This page follows one small designed protein, a 90-residue minibinder, against YhcF, a bacterial DNA-binding transcriptional regulator of the GntR family. The target sequence used may be only one domain of it. Regulators of this family typically bind DNA through a winged helix-turn-helix domain.

Target sequence: MKIEFDEKRPIYLQIMKAIKQEIATANLKKGDKLPSVREMAEILKVNPNTVQRAYQELEREQITYTQRGMGTFITNDVQKLKSLKKEMAIELVTFFVNEIKNLGFKTEEIIEIVKESLEREVK

Starting binder sequence: GSAVSDDDLDFIYAVAFNLLRSDDVDSDDLREYVRIARSVKRSGRLSDADARTLERLAEKYKGSVGDFEYEEFESDPAKAEAFEAYQELL

A model of the two together, with the target as the first chain:
Amino acid sequence: MKIEFDEKRPIYLQIMKAIKQEIATANLKKGDKLPSVREMAEILKVNPNTVQRAYQELEREQITYTQRGMGTFITNDVQKLKSLKKEMAIELVTFFVNEIKNLGFKTEEIIEIVKESLEREVK
Amino acid sequence: GSAVSDDDLDFIYAVAFNLLRSDDVDSDDLREYVRIARSVKRSGRLSDADARTLERLAEKYKGSVGDFEYEEFESDPAKAEAFEAYQELL
Repeated sequence: MKIEFDEKRPIYLQIMKAIKQEIATANLKKGDKLPSVREMAEILKVNPNTVQRAYQELEREQITYTQRGMGTFITNDVQKLKSLKKEMAIELVTFFVNEIKNLGFKTEEIIEIVKESLEREVK
Repeated sequence: GSAVSDDDLDFIYAVAFNLLRSDDVDSDDLREYVRIARSVKRSGRLSDADARTLERLAEKYKGSVGDFEYEEFESDPAKAEAFEAYQELL
């Protein structure tokens, strides 16, 4: 996992988002083990305290759980993971819709642009 | 006590956050955490007795949901020391 950090935003939130993206793309699956705090801090070249904050917030959101002596794992709750993927998609679509409406496009024009773009990328 | 693994350390870190996020944490529990964290830092080992203590602390404070900032601990010396011991262990 590699992240290009934006120094103007909290680093721990960016770590959380990167992990959620790995889950959404199935690069991390239910029951998979995350690297330890120290390992992740070395991978990302960040302060371990920042990694720990990200991991603790993921656990509070019930996306991960920690087993003593074994590490931190992606939840086995399939509905939680499905909900996460949908929430992330809604955020991207909301950002896209807001930006393209600022260019003056109407709803049906936006739909057509999306359809054409999707058809161009398929196969 | 066996040598502490990275997975053991991750558990010790999580206990710190449970304690620090609690609005009603027992100062004796903070002091026990400090002792354990510094013992692990010094020796690289976690005794069975200290591991059982950490498990009790994790269970007692498992519902802690607060957030915190570093500056919040300047008026709470026991939390400040626990945070410091946790950081030294990182």

All the structures here were computer models, and each effect on binding was a prediction scored from those modelled interfaces, not a laboratory measurement.

In the starting model, the binder's helix 1 supplied most of the interface. Near its beginning, binder Asp6 hydrogen-bonded to target Ser36, Asp7 formed a salt bridge with target Lys33 and lay against target Gly69, Met70 and Gly71, and Asp10 hydrogen-bonded to the backbone of target Val37. Further along, binder Tyr13 packed against target Val37 and Gln52, Phe17 against target Gln52, Arg53 and Gln56, and Arg21 paired with target Glu57. Elsewhere, binder Glu55 in helix 3 paired with target Arg68, the loop acids Asp67 and Glu69 paired with target Arg53, and the C-terminal residues Tyr86, Leu89 and Leu90 met target Arg38, Pro48, Asn49 and Gln52.

The first round combined p.Phe11Tyr in helix 1 with p.Ala51Gly in helix 3. Phe11 packed against target Arg68, while Ala51 only just reached that same arginine. Together the changes were predicted to boost binding, and both were carried forward in the new incumbent. Tyr11 kept the contact with target Arg68, and the backbone of Gly51 now hydrogen-bonded to it. That extra hydrogen bond may have helped, but the two changes were not separated.

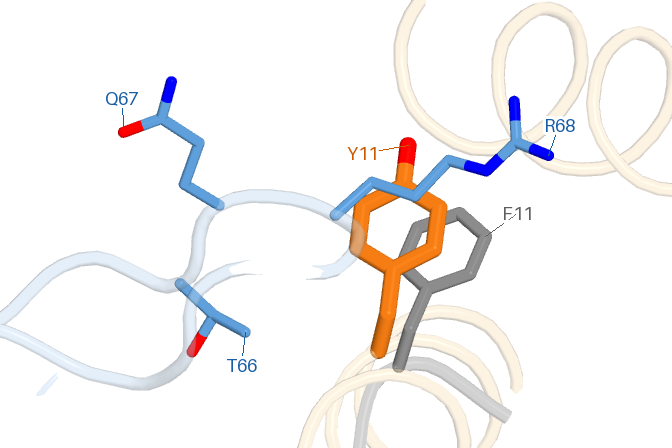
Binder p.Phe11Tyr, with the old side chain in gray, the new one in orange and target Thr66, Gln67 and Arg68 in blue. Only one of the repeated predictions is pictured each time, with dashes for its possible hydrogen bonds; only those that persist from model to model count as bonds in the text.

Next came p.Ser2Glu, in the loop before helix 1, where the serine had no steady contact with the target. The change was predicted to leave binding unchanged, and the incumbent stayed. Glu2 found no steady partner either, so its added negative charge probably had little to act on.

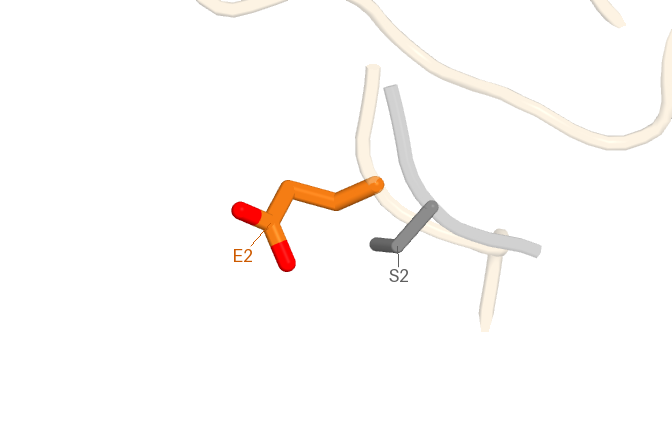
Binder p.Ser2Glu, with no target residue close enough to be drawn.

Four changes then arrived together: p.Leu9Glu and p.Arg21Glu in helix 1, p.Gly51Met in helix 3 and p.Tyr70Phe in helix 4. Leu9 made only a marginal contact with target Arg38. Arg21 paired with target Glu57 and packed against target Arg60, despite the like charge there. The backbone of Gly51 hydrogen-bonded to target Arg68, and Tyr70 hydrogen-bonded to target Asn49. The set was predicted to diminish binding and was dropped. The model gave no reliable placement for the variant, so its new contacts could not be read. Reversing the charge at position 21, opposite target Glu57, is one plausible cause among four changes.

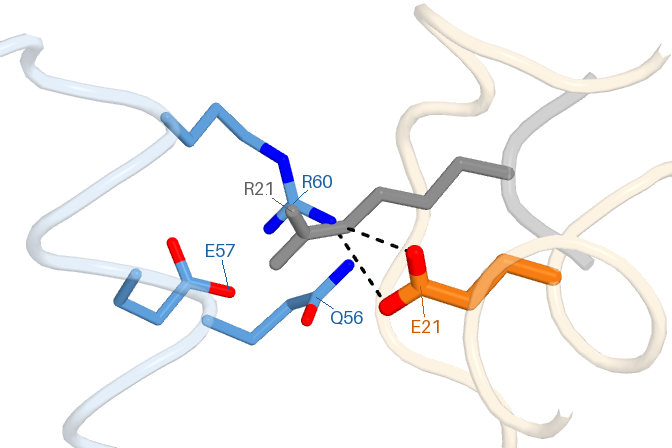
Binder p.Arg21Glu, with target Gln56, Glu57 and Arg60.

The following round made a single change, p.Phe17Leu, in helix 1. In the incumbent, Phe17 packed against target Gln52 and Gln56. Binding was predicted to diminish, so phenylalanine remained. Leu17 still packed against the same two glutamines, while binder Tyr86, at a distance in helix 5, lost its hydrogen bond to target Asn49. The local contacts do not explain the result.

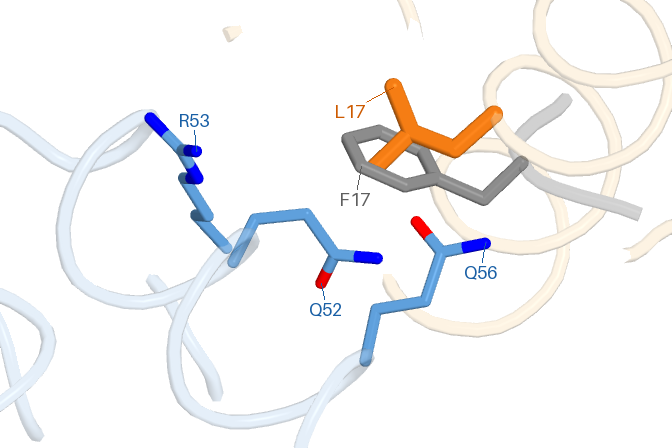
Binder p.Phe17Leu, with target Gln52, Arg53 and Gln56.

Another round joined p.Arg21Gly in helix 1 to three loop changes, p.Asp67Gly, p.Phe68Leu and p.Leu90Tyr. Arg21 held its salt bridge with target Glu57, and Asp67 had one with target Arg60 while sitting near the like charge of target Glu57. Phe68 made slight contact with target Arg53, and Leu90 packed against target Pro48 and Asn49. This combination was predicted to diminish binding sharply, and the incumbent stood. The variant could not be placed with confidence. Two of the changes removed charged side chains that had target partners, which may have contributed, though no single change can be blamed.

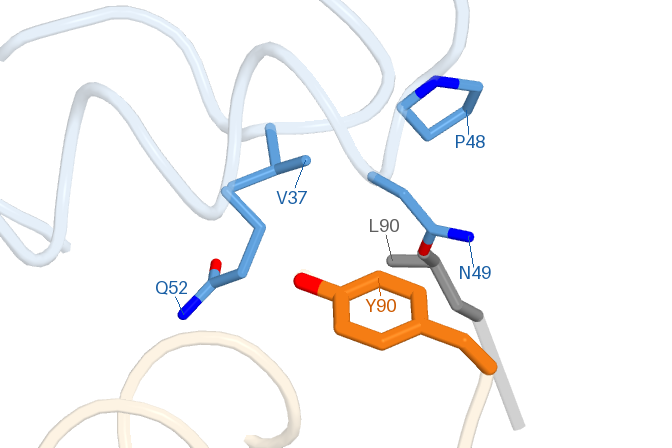
Binder p.Leu90Tyr, with target Val37, Pro48, Asn49 and Gln52.

In helix 3, p.Glu55Asp was tried alone. Glu55 packed against target Arg68 and formed a salt bridge with it. The shorter acid was predicted to boost binding and became part of the incumbent. Asp55 kept the salt bridge, although the packing was no longer seen. Retaining the negative charge fits the arginine opposite, but the contacts do not show why the shorter side chain came out ahead.

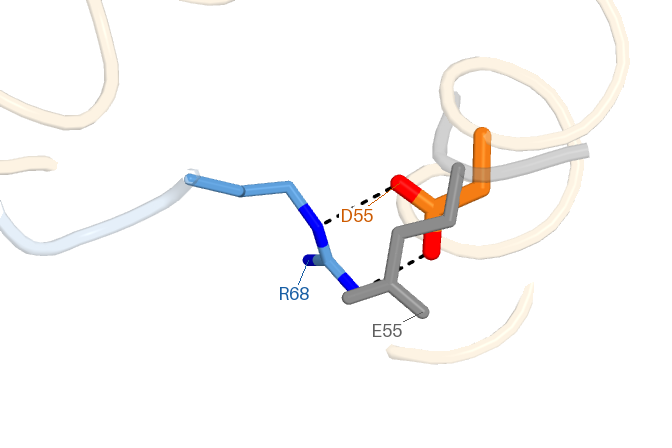
Binder p.Glu55Asp, with target Arg68.

The next set was p.Arg21Ile in helix 1, p.Arg52Lys in helix 3 and p.Phe68Tyr in the loop. Arg21 paired with target Glu57 and packed against target Gln56 and Arg60; Arg52 had no steady target contact; Phe68 grazed target Arg53. Overall, the trio was predicted to make no real difference, so none of it was adopted. Ile21 still packed against target Arg60 but could not pair with Glu57, while Tyr68 gained a hydrogen bond to that glutamate. The backbone of binder Gly66 also gained a hydrogen bond to target Arg60, but three other polar contacts were lost: Asp6 with target Arg38, the Val65 backbone with target Arg60, and Tyr86 with target Asn49. These gains and losses may have offset one another.

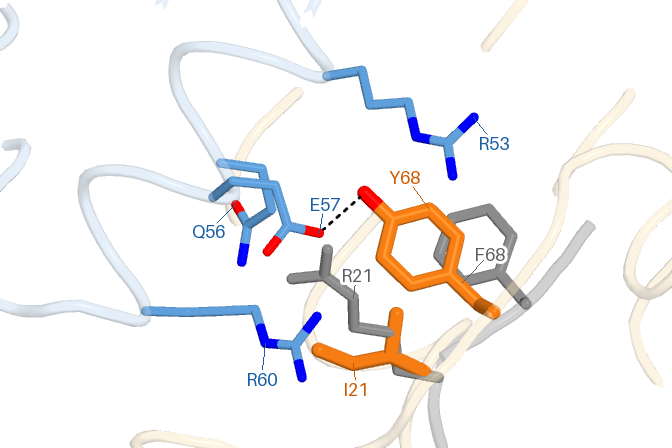
Binder p.Arg21Ile and p.Phe68Tyr, with target Arg53, Gln56, Glu57 and Arg60.

Two helix 1 positions changed in the following round, through p.Asp7Ile and p.Phe17Tyr. Asp7 formed the salt bridge with target Lys33 and packed against target Gly69, Met70 and Gly71; Phe17 packed against target Gln52, Arg53 and Gln56. A large loss of binding was predicted, and the incumbent was kept. No trustworthy arrangement of the pair emerged. Isoleucine cannot pair with Lys33, a likely cost, but the effect of Tyr17 was not isolated.

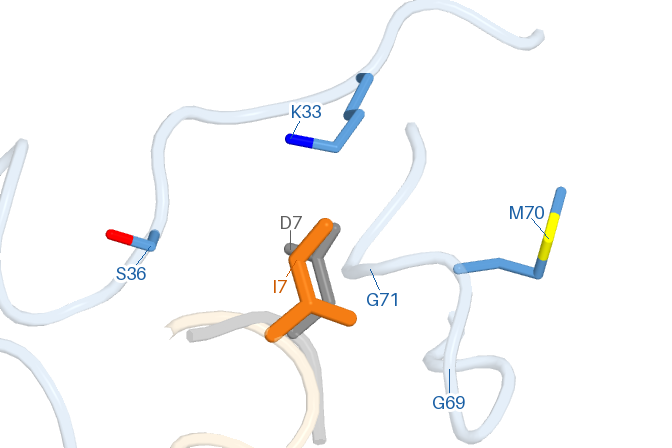
Binder p.Asp7Ile, with target Lys33, Ser36, Gly69, Met70 and Gly71.

Position 7 changed again in a set of four: p.Asp7Val, p.Asp55Gln, p.Val65Ala and p.Tyr86Asn. Besides Asp7's contacts, already described, the incumbent had the Asp55 salt bridge with target Arg68, a hydrogen bond from the Val65 backbone to target Arg60 along with packing there, and Tyr86 touching target Asn49 and Gln52. The set was predicted to diminish binding, and the incumbent held. Val7 still packed against target Gly69, Met70 and Gly71, but the pairing with Lys33 was gone. Gln55 replaced a salt bridge with a hydrogen bond to Arg68, Ala65 barely reached Arg60, and Asn86 hydrogen-bonded to Gln52 instead of Asn49. The loss of two charge pairs offers a reasonable explanation, without assigning shares.

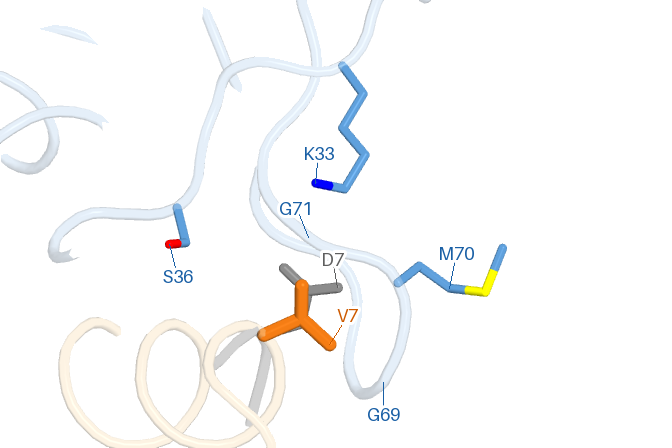
Binder p.Asp7Val, with target Lys33, Ser36, Gly69, Met70 and Gly71.

A further four-change round held p.Asp7Glu, p.Phe17Tyr and p.Asn18His in helix 1, plus p.Asp55Glu in helix 3. The incumbent's Asp7 and Asp55 paired with target Lys33 and Arg68 respectively, Phe17 packed against target Gln52, Arg53 and Gln56, and Asn18 hydrogen-bonded to target Gln56. Binding was predicted to diminish greatly, so all four changes were discarded. The variant had no dependable modelled position. Both acidic changes preserved charge, so loss of charge cannot be the reason; the cause remains unresolved.

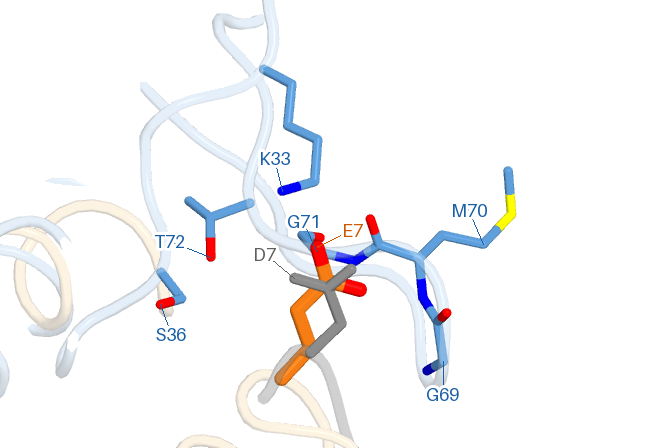
Binder p.Asp7Glu, laid onto the earlier design's pose, with target Lys33, Ser36, Gly69, Met70, Gly71 and Thr72.

Then p.Phe17Leu returned, accompanied by p.Phe68Tyr, p.Tyr70Phe and p.Leu90Val. Phe17 had its three target neighbors, Gln52, Arg53 and Gln56; Phe68 lightly touched target Arg53; Tyr70 hydrogen-bonded to target Asn49; and Leu90 packed against target Pro48 and Asn49, with its backbone hydrogen-bonded to target Arg38. The group was predicted to diminish binding severely and was rejected. Leu17 now met target Gln56 and Glu59, Tyr68 had no steady contact, and Phe70 packed against Arg53 without the hydrogen bond to Asn49. Val90 kept its packing but lost the backbone bond to Arg38. The lost hydrogen bonds may have mattered, but the changes cannot be ranked.

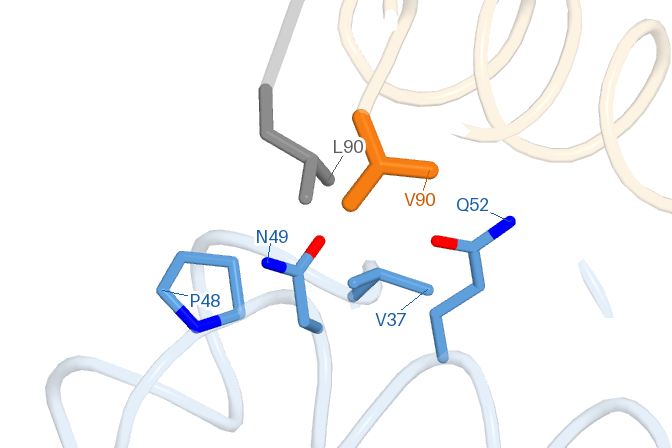
Binder p.Leu90Val, with target Val37, Pro48, Asn49 and Gln52.

One round changed only p.Tyr13Asp in helix 1. Tyr13 packed against target Val37 and Gln52 and hydrogen-bonded to target Arg38. Its replacement was predicted to diminish binding drastically, leaving tyrosine in place. Asp13 did form a salt bridge with Arg38, but the packing against Val37 and Gln52 disappeared. Here a large aromatic side chain seems to have been worth more than an added charge pair.

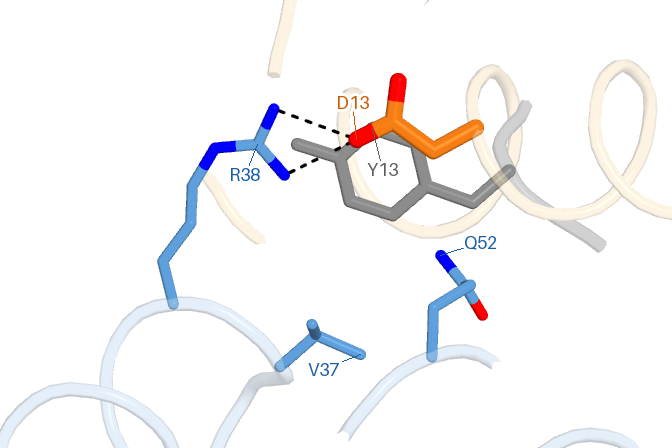
Binder p.Tyr13Asp, with target Val37, Arg38 and Gln52.

The loop change p.Phe68Tyr was next tested on its own, from a phenylalanine that scarcely reached target Arg53. Binding was predicted to stay level, and the incumbent was retained. Tyr68 made no steady target contact, consistent with a position at the edge of the interface, where the added hydroxyl had little effect.

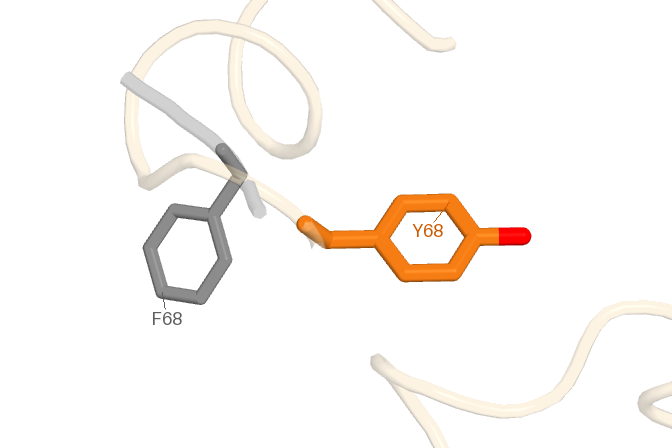
Binder p.Phe68Tyr, with no target residue close enough to be drawn.

The same loop change reappeared beside p.Ala14Ser and p.Phe17Gly in helix 1. Ala14 only skimmed target Gln52 and Gln56, whereas Phe17 packed against target Gln52, Arg53 and Gln56. The trio was predicted to boost binding, and all three changes entered the incumbent. Ser14 hydrogen-bonded to target Glu59 and packed against target Thr66, Tyr11 also reached Thr66, and Leu90 now packed against Gln52. Gly17 retained only a faint contact with Gln56. The new polar contact at Ser14 may have compensated for the lost aromatic packing, but its effect was not separated from that of Gly17.

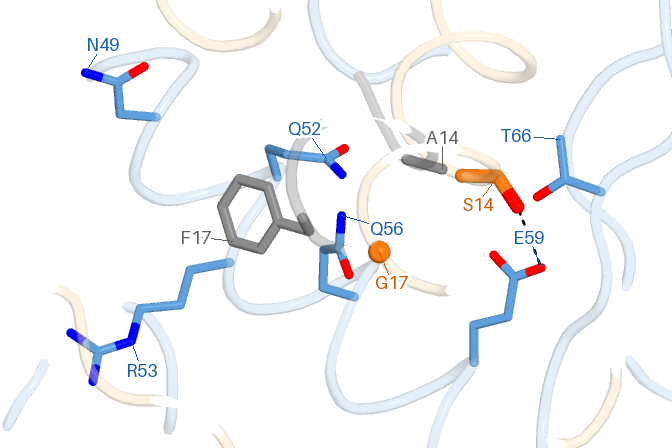
Binder p.Phe17Gly and p.Ala14Ser, with target Asn49, Gln52, Arg53, Gln56, Glu59 and Thr66.

Two established contacts were then altered by p.Tyr11Arg in helix 1 and p.Leu90Ala in the C-terminal loop. Tyr11 packed against target Thr66, Gln67 and Arg68, and Leu90 against target Asn49 and Gln52. The pair was predicted to diminish binding by a wide margin and was not carried forward. The variant's position was too uncertain to interpret its contacts. An arginine facing target Arg68 and a smaller side chain at position 90 are both plausible liabilities.

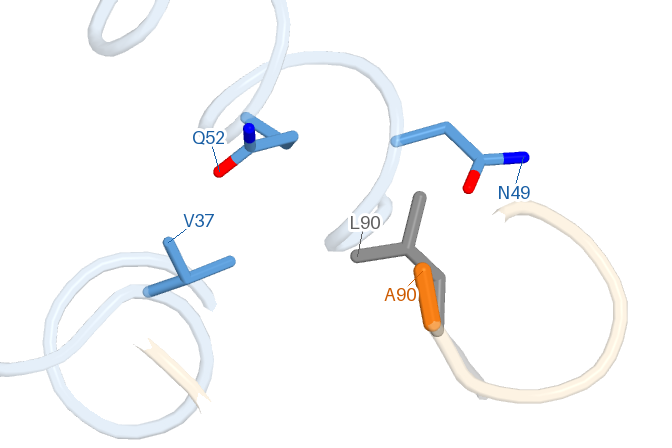
Binder p.Leu90Ala, laid onto the earlier design's pose, with target Val37, Asn49 and Gln52.

The next combination was p.Asn18Lys in helix 1, p.Ser22Asn and p.Val65Ser in loops, and p.Glu74Met in helix 4. In the incumbent, Asn18, Ser22 and Glu74 had no steady target contacts, and Val65 made only a glancing one with target Arg60. The four were predicted to boost binding and were all adopted. Lys18 formed a salt bridge with target Glu59, while the other three new residues had no steady target contact. The opposite charges make Lys18 the likeliest contributor, though it was not tested alone.

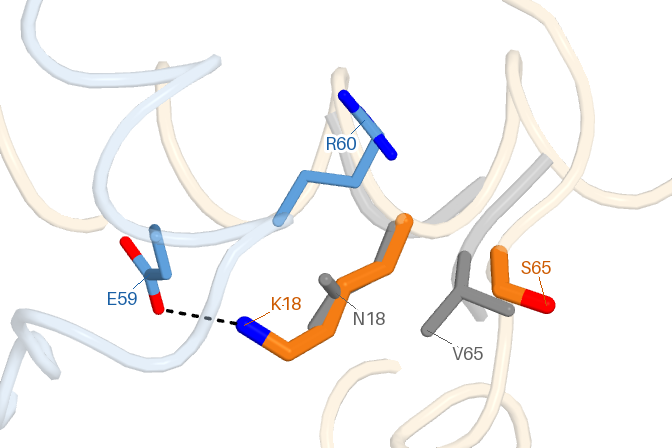
Binder p.Asn18Lys and p.Val65Ser, with target Glu59 and Arg60.

That last incumbent was the best design overall, with binding predicted to be far stronger than at the start.

Final binder sequence: GSAVSDDDLDYIYSVAGKLLRNDDVDSDDLREYVRIARSVKRSGRLSDADGRTLDRLAEKYKGSSGDYEYEEFMSDPAKAEAFEAYQELL

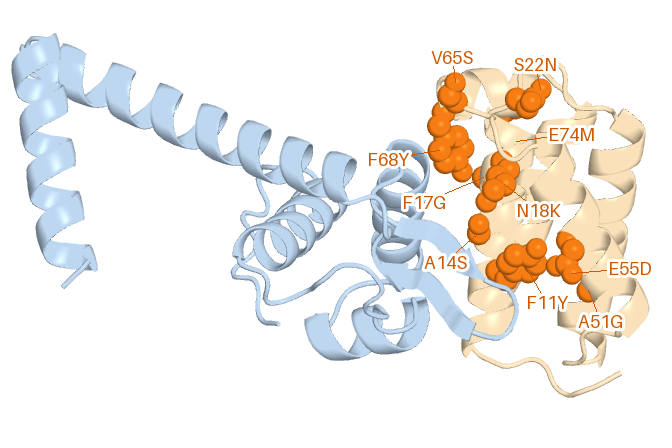
The whole final complex, with the target in pale blue, the binder in pale orange and the side chains that differ from the start as orange spheres.

For this target, the predictions favor a helix 1 that brings acids to one part of the surface and an aromatic side chain to another. Asp7 suits target Lys33 and the neighboring Gly69-Met70-Gly71 stretch; every set that replaced it fared worse, although it was never changed alone. Asp10, which was never varied, hydrogen-bonds to the backbone of target Val37. Tyr13 has the clearest support: it packs against target Val37 and Gln52, and a single change to aspartate was predicted to be very costly.

Around target Arg68, the predictions favor Tyr11, Gly51 and an acid at position 55. Aspartate beat glutamate there in the only isolated comparison. Adding positive charge at position 11 looks unwise, though arginine was tested there only alongside a change at position 90. Near target Glu59, Ser14 and Lys18 offer a hydrogen bond and a salt bridge, both from successful combinations. Leu90 provides nonpolar packing beside target Asn49 and Gln52; tyrosine, valine and alanine all appeared there only in losing sets.

Other positions call for more caution. Phe17 did not tolerate leucine alone, yet glycine succeeded alongside Ser14 and Tyr68, so size alone is not a safe guide. Arg21 can face target Glu57, but isoleucine was tolerated in one mixed set. Tyr68 was neutral by itself. The broad lesson is to match charges where the target offers a partner, protect the packing of Tyr13, and avoid trading it for a salt bridge.